# Mutating a minibinder against MreB

The binder covered an exposed β-strand edge, with its flanking helices and loops, on the rod shape-determining protein MreB from Actinomycetota. All structures and binding outcomes here were computed predictions, not measurements.

Target sequence: MIRLLLQRVGVSRFTRPKVVICVPSAITEVERRAVTDAARRAGAADAQLIEQPMAAAIGAQLPIDEPVGNMVIDIGGGTSETAVISLGGIVALEAVRVGSFDIDNAIQNYVRREHGIAIGERTAEEIKVAIGSAAQTPDEVEAEVSGRDLMMGLPKTVVLTPEEIRYAIDDVVSQIVQSVVRCLAKAPAELAQDFLTRGMYLVGGGGLLRGLAERIERETQVPVRMSQMPLEAVVLGAGHCIENYDALKRMFMGQRR

Starting binder, 63 residues: DDDEDFIVIFLDDDGNIHRADILFKRNGRLYLLMSIDIDSGDDVDETMERLIELAEEVFRRLQ

Modelled complex:
Amino acid sequence: MIRLLLQRVGVSRFTRPKVVICVPSAITEVERRAVTDAARRAGAADAQLIEQPMAAAIGAQLPIDEPVGNMVIDIGGGTSETAVISLGGIVALEAVRVGSFDIDNAIQNYVRREHGIAIGERTAEEIKVAIGSAAQTPDEVEAEVSGRDLMMGLPKTVVLTPEEIRYAIDDVVSQIVQSVVRCLAKAPAELAQDFLTRGMYLVGGGGLLRGLAERIERETQVPVRMSQMPLEAVVLGAGHCIENYDALKRMFMGQRR
Amino acid sequence: DDDEDFIVIFLDDDGNIHRADILFKRNGRLYLLMSIDIDSGDDVDETMERLIELAEEVFRRLQ
Repeated sequence: MIRLLLQRVGVSRFTRPKVVICVPSAITEVERRAVTDAARRAGAADAQLIEQPMAAAIGAQLPIDEPVGNMVIDIGGGTSETAVISLGGIVALEAVRVGSFDIDNAIQNYVRREHGIAIGERTAEEIKVAIGSAAQTPDEVEAEVSGRDLMMGLPKTVVLTPEEIRYAIDDVVSQIVQSVVRCLAKAPAELAQDFLTRGMYLVGGGGLLRGLAERIERETQVPVRMSQMPLEAVVLGAGHCIENYDALKRMFMGQRR
Repeated sequence: DDDEDFIVIFLDDDGNIHRADILFKRNGRLYLLMSIDIDSGDDVDETMERLIELAEEVFRRLQ
């Protein structure tokens, strides 16, 4: 016993990691409690929840604790979330279960329906990256795609235009843009000038779609800015909570209540 | 400088754990060591326990 205690005192530092749990807005209070309880049962002394839009705003280095409106648009794989953050809290939030995977699926369905060929999900994503856009852009090019001819079952190649792909994805893109519009409409009126001067910050992998920032700007009349690291914003935000853990606790879910 | 070891756990829309990132802070800088993708709908308690044990093992080996 005493020898073991002296060995523990000789260890240079505490080895138990701090736990941060990053949650999307869509999960229920029951699911939130379940994961928090699981972390505590597994031995985490302090397990903190943070909402994904808050983590994204912190990772984008927005002044979330100041009395200004910070707006973040996070376009992920299966979900798009738009939030207004002020004074360390989310003051408006919109989420839709539509993201970059739905764009890929729309391309896949369009090619099947209009060109009579089956393509895989990976091929649809490649088309999106190569020629996909939410708005017309300079220097657009056509792309060839190969798939299985649904009539004959043989390999077939077709030429796709950026215009037809833009048409194919327009409904999905419109759903994302309308969620941004709804979030703006829910925001406190006193923050409207902040949005006009500071813009809205676009993050997430789906935020890389060509012409999306421009289309959101056109439909909202509010500037859209790309974060420096749109793919990494959420992870960086969660990591930054570690640097000022006590000062940022008030931003964690449940701490203010 | 306070050295700190962290795990960030990501939930999907159904409340399942789908990713964990292991991070550490050294000399005032934050580093991402690894990302772990989780495909199964495994029990949240069991998955959490395994991830925390893995993170402890990883950090012990960094010393």

The binder's first strand paired with the backbone of target K18, V20 and C22. On one side, binder F6, V8 and F10 faced the target helix bearing V235, A238 and I242. On the other, the binder's helix lay against target A38, A39 and A42. All mutations were made in the binder.

## Trial 1: E56Q

E56, in the binder's helix, rested against target P17. The predicted outcome of E56Q was a gain in binding. Q56 met target F14 instead, and in a shifted pose binder F6 reached target Y245. A neutral amide may have suited this partly nonpolar loop better than a charge. The variant became the running best.

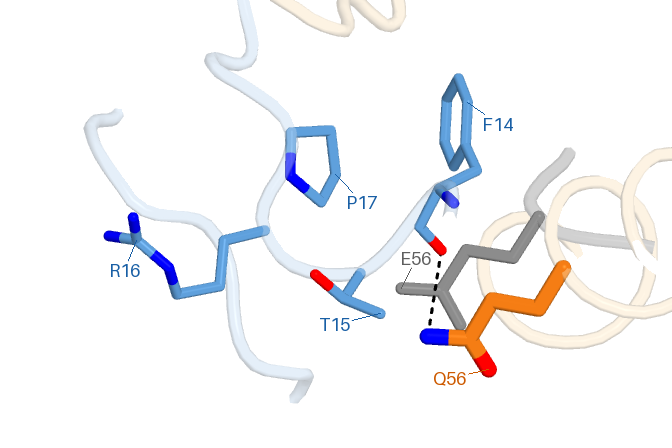
E56Q beside target F14 and P17, with the old side chain gray, the new one orange and target residues blue. Each close-up shows one of several predicted models, with close polar atoms joined by dashes; the description keeps to bonds found in a majority of the models.

## Trial 2: L11M+D13N+G15N

Strand residue L11 touched target I21, V23 and V35. In the following loop, D13 hydrogen-bonded to target T79 and G15 grazed target I27. When the three mutations were applied, predicted binding went down. M11 kept the leucine's partners, N13 still bonded to target T79, and N15 bonded to target E31. However, the pose moved and contacts with target F14 and A238 were lost, perhaps outweighing the additions.

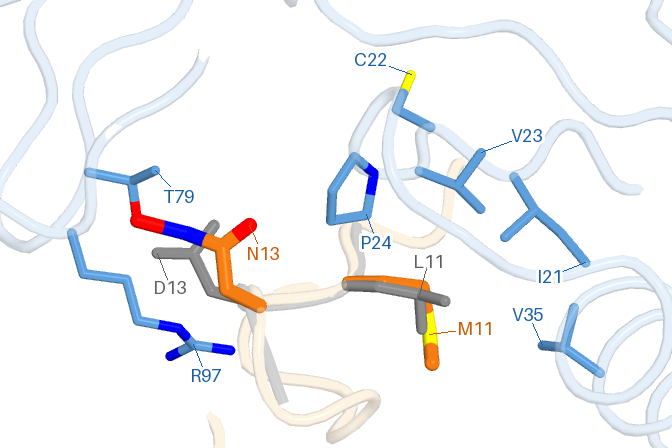
L11M and D13N with target I21, V23, V35, T79 and R97.

## Trial 3: F6W

F6, on the first strand, lay against target K18, I242 and Y245. Due to F6W, the modelled interaction was undermined. The larger ring kept those partners and added target V20, while binder F10 lost target A238. Extra bulk may have disturbed packing farther along the strand in this design.

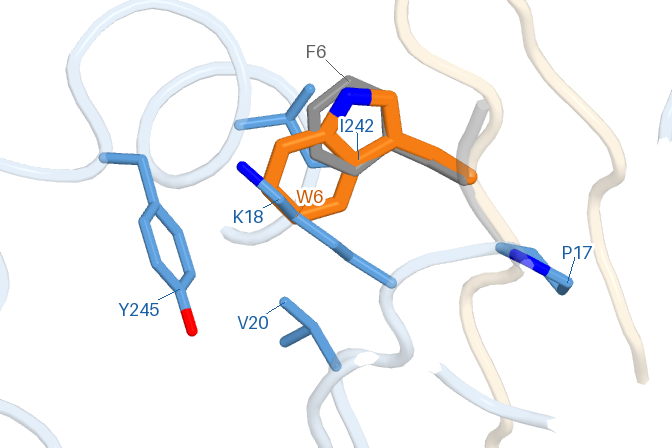
F6W among target K18, V20, I242 and Y245.

## Trial 4: R26M+M48Q+Q56M

R26, on the second strand, skimmed the target's N-terminal segment. In the helix, M48 touched target A39 and A42, and Q56 touched target F14. The outcome was a large loss of predicted binding, and the binder could not be placed reliably. A polar Q48 against the target alanines was a plausible cause, though it was not tested alone.

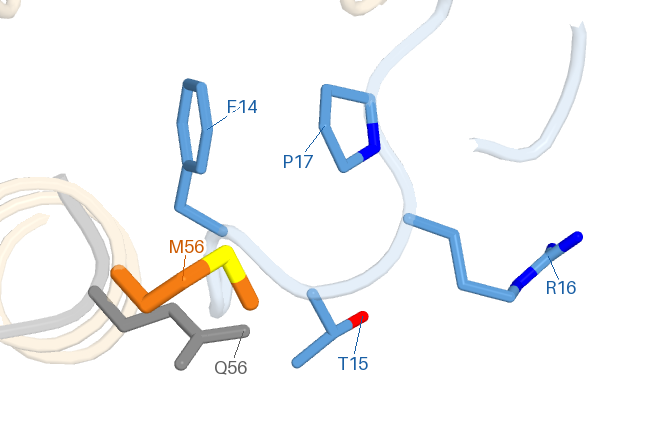
Q56M laid onto the earlier design's pose, near target F14 and P17.

## Trial 5: D5L+V8I+G41D+I52V

On the first strand, D5 touched target F14 and P17, and V8 touched target I242. Helix residue I52 met target P17 and A42, while loop residue G41 had no lasting partner. With these mutations applied, predicted binding went up.

L5 lay on target P17, I8 spanned target A238 and I242, V52 kept both partners, and D41 made no steady contact. Binder F59 also gained target T15. Better nonpolar packing along the strand was a likely reason, but the contributions could not be separated. All four were carried forward.

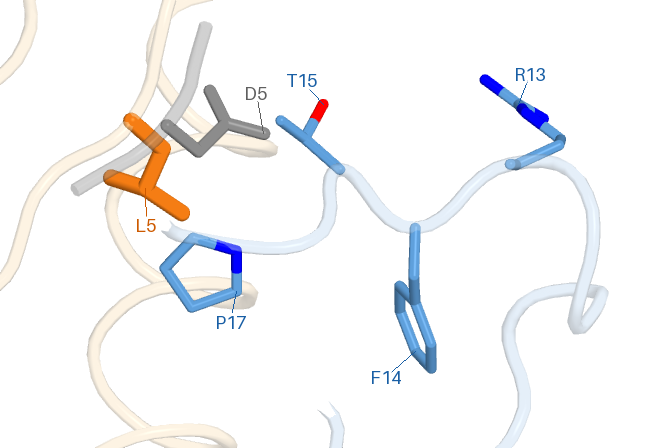
D5L beside target F14, T15 and P17.

## Trial 6: F6M+I7F+I8V+D13L

F6 touched target K18, I242 and Y245; I7, target P17 and V19; I8, target A238 and I242; and D13, target A26 and T79. Due to this combination, the predicted interaction was severely undermined. F7 kept its partners, but M6 held only target I242 and V8 only target A238. L13 traded a hydrogen bond for packing, and the pose shifted. Thinner coverage around target I242 probably contributed.

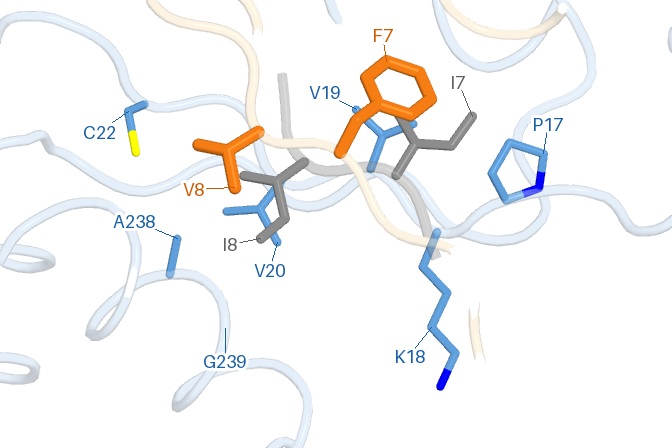
I7F and I8V with target P17, V19 and A238.

## Trial 7: D13A

D13 leaned on target A26 and hydrogen-bonded to target T79. The outcome of D13A was no real change in predicted binding, so D13 stayed. Alanine gave up both contacts, but its backbone bonded to target R97, and binder R60 met target F14. The aspartate's contacts appeared dispensable or easily offset.

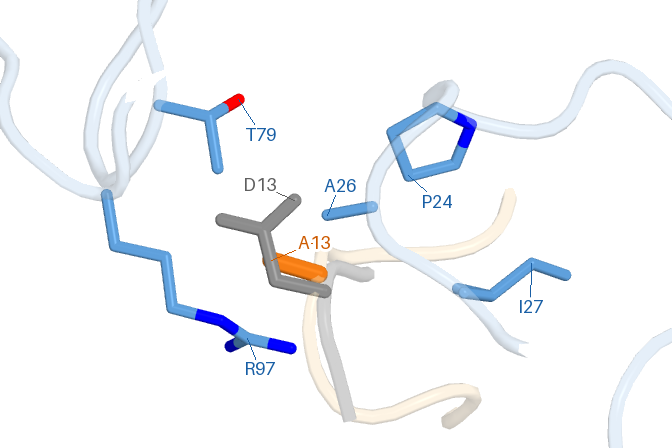
D13A near target A26, T79 and R97.

## Trial 8: I7T+I9M+D13L+E53R

I7 sat against target P17 and V19, I9 against target I21, and D13 against target A26 and T79. Helix residue E53 had no regular partner. When these mutations were applied, predicted binding fell sharply.

The strand's backbone pairing survived, but T7 lost its packing and M9 switched to target V19. L13 touched target P24, T79 and R97, while R53 found no partner. The result suggested that the paired strand also needed well-fitted nonpolar side chains.

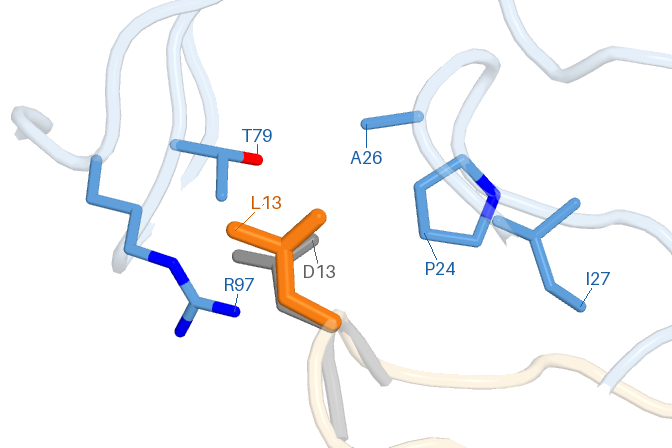
D13L near target P24, T79 and R97.

## Trial 9: D21M

D21, on the second strand, only brushed target V235. D21M left the modelled interaction essentially undisturbed and was not kept. Methionine settled against that valine, and binder D14 formed a salt bridge with target R97. The contacts did not explain why these additions brought no benefit.

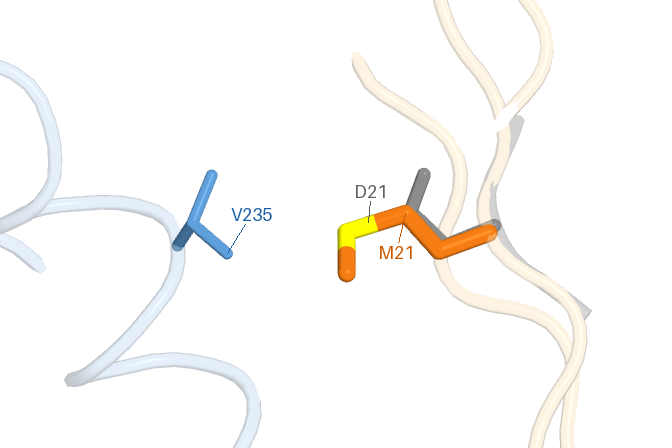
D21M beside target V235.

## Trial 10: F6M+F10V+D14G

F6 contacted target K18, I242 and Y245, and F10 covered target C22, V234, V235 and A238. Loop residue D14 lightly touched target I27, E31 and R97. The predicted outcome was a loss of binding. M6 no longer reached target Y245, and V10 and G14 made only glancing contacts. Losing the aromatic ring at position 6 was one possible cause, shared with trial 6.

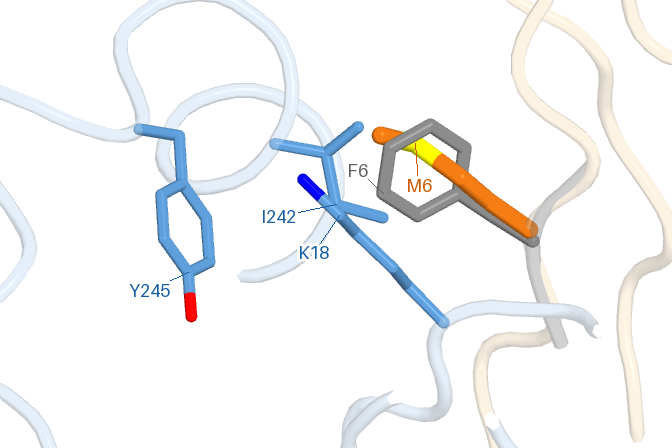
F6M with target K18, I242 and Y245.

## Trial 11: F6L+I7D+D45E

F6 lay among target K18, I242 and Y245, and I7 against target P17 and V19. Helix residue D45 touched target A38 and formed a salt bridge with target R41. Once the mutations were applied, predicted binding dropped steeply. No dependable pose emerged, so the new contacts were unknown. Burying a charge at position 7 would probably be costly, and aspartate also favors strands much less than isoleucine does.

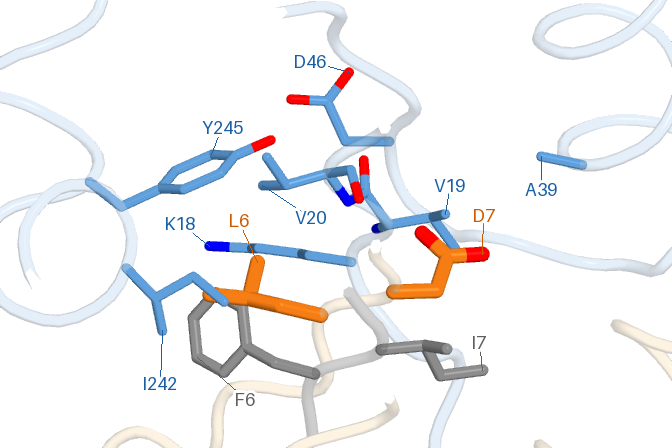
I7D and F6L laid onto the earlier design's pose, near target K18, V19, I242 and Y245.

## Trial 12: F6W+F10T+R60A

F6 again met target K18, I242 and Y245, and F10 met target C22, V234, V235 and A238. Helix residue R60 had no stable contact. Due to these mutations, the predicted interaction was reinforced, and all three entered the running best.

W6 added target V20, T10 made only faint contacts, and A60 had no partner. Binder L11 and D13 gained hydrogen bonds to target Q52 and T79, respectively. Since F6W alone had lowered predicted binding in trial 3, a smaller residue at position 10 may have let the strand accommodate tryptophan. R60A or the mutations from trial 5 could also have made the difference.

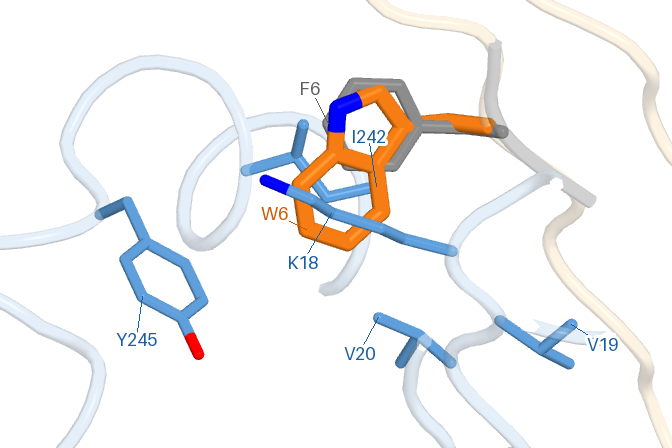
F6W beside target K18, V20, I242 and Y245.

## Trial 13: L5N+I9A+D13G+V44L

L5 touched target T15 and P17, I9 touched target I21, and D13 bonded to target T79. Helix residue V44 grazed target V35 and A38. The outcome was a large loss of computed binding. In a shifted pose, N5 moved to target F14, A9 lost target I21, G13 bonded to target R97 through its backbone, and L44 had no steady partner. Backbone pairing persisted, so lost nonpolar packing at positions 5 and 9 was a likely explanation.

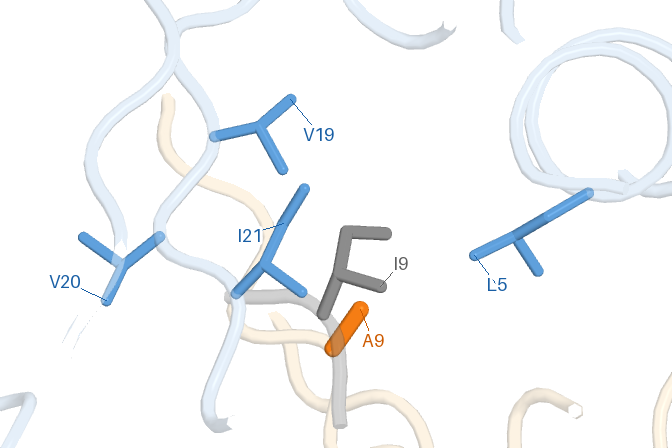
I9A opposite target V19, V20 and I21.

## Trial 14: I8W+V52W+E57W

I8 fitted against target A238 and I242, and V52 against target P17 and A42. Helix residue E57 made no lasting contact. When the three tryptophans were introduced, predicted binding went down heavily. W8 and W52 reached more target residues, including I50 and R16 respectively, while W57 found none. The pose moved, and binder R19 lost its salt bridge to target E232. The bulky rings probably wedged the binder out of position.

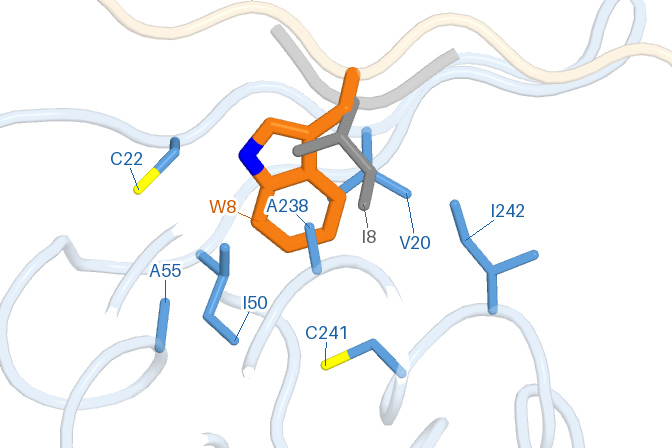
I8W among target V20, C22, I50, A238 and C241.

## Trial 15: L5Q

L5 rested on target T15 and P17. Due to L5Q, the predicted interaction was greatly weakened. Q5 kept the backbone pairing and target P17 but lost target T15. The pose shifted, breaking distant bonds to target E232 and the backbone of target T79. This single mutation suggested that leucine helped seat the whole binder.

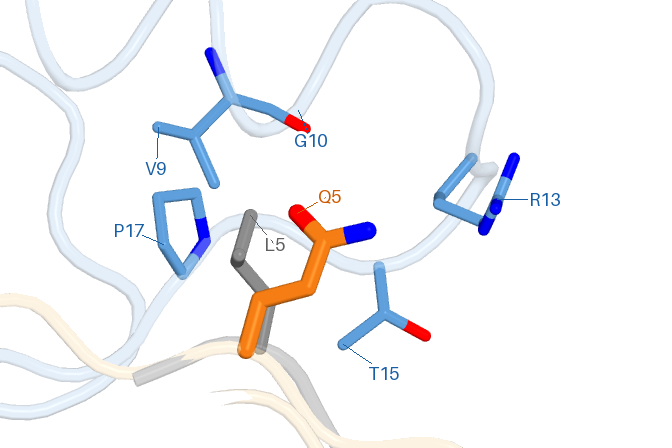
L5Q beside target T15 and P17.

## The final design and the target's preferences

The best design came from trial 12 and was predicted to bind far better than the start. It carried D5L+F6W+V8I+F10T+G41D+I52V+E56Q+R60A.

Final sequence: DDDELWIIITLDDDGNIHRADILFKRNGRLYLLMSIDIDSDDDVDETMERLVELAQEVFARLQ

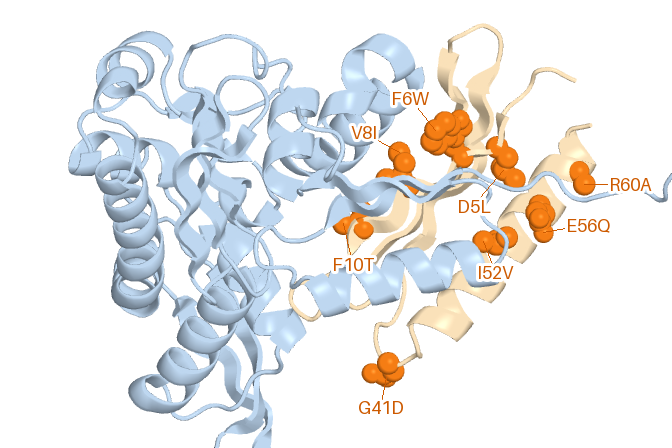
The final complex, with the target pale blue, the binder pale orange and side chains that differ from the start as orange spheres.

The predictions favored a binder strand paired with target K18, V20 and C22 and carrying nonpolar side chains on both faces. That meant leucine at binder positions 5 and 11, isoleucine at 7, 8 and 9, and an aromatic ring at 6 against target I242 and Y245. Tryptophan at 6 was favored only in a combination that included the small T10. On the binder's helix, the favored design placed M48 and V52 against the target's alanine patch and neutral Q56 by the loop around target T15. Binder positions 13 and 21 tolerated alanine and methionine, respectively.

The predictions argued against a polar residue at binder position 5. Less certainly, because the mutations came in groups, they also disfavored polar residues at 7 or 48, alanine at 9, loss of the ring at 6, and tryptophan at 8 or 52.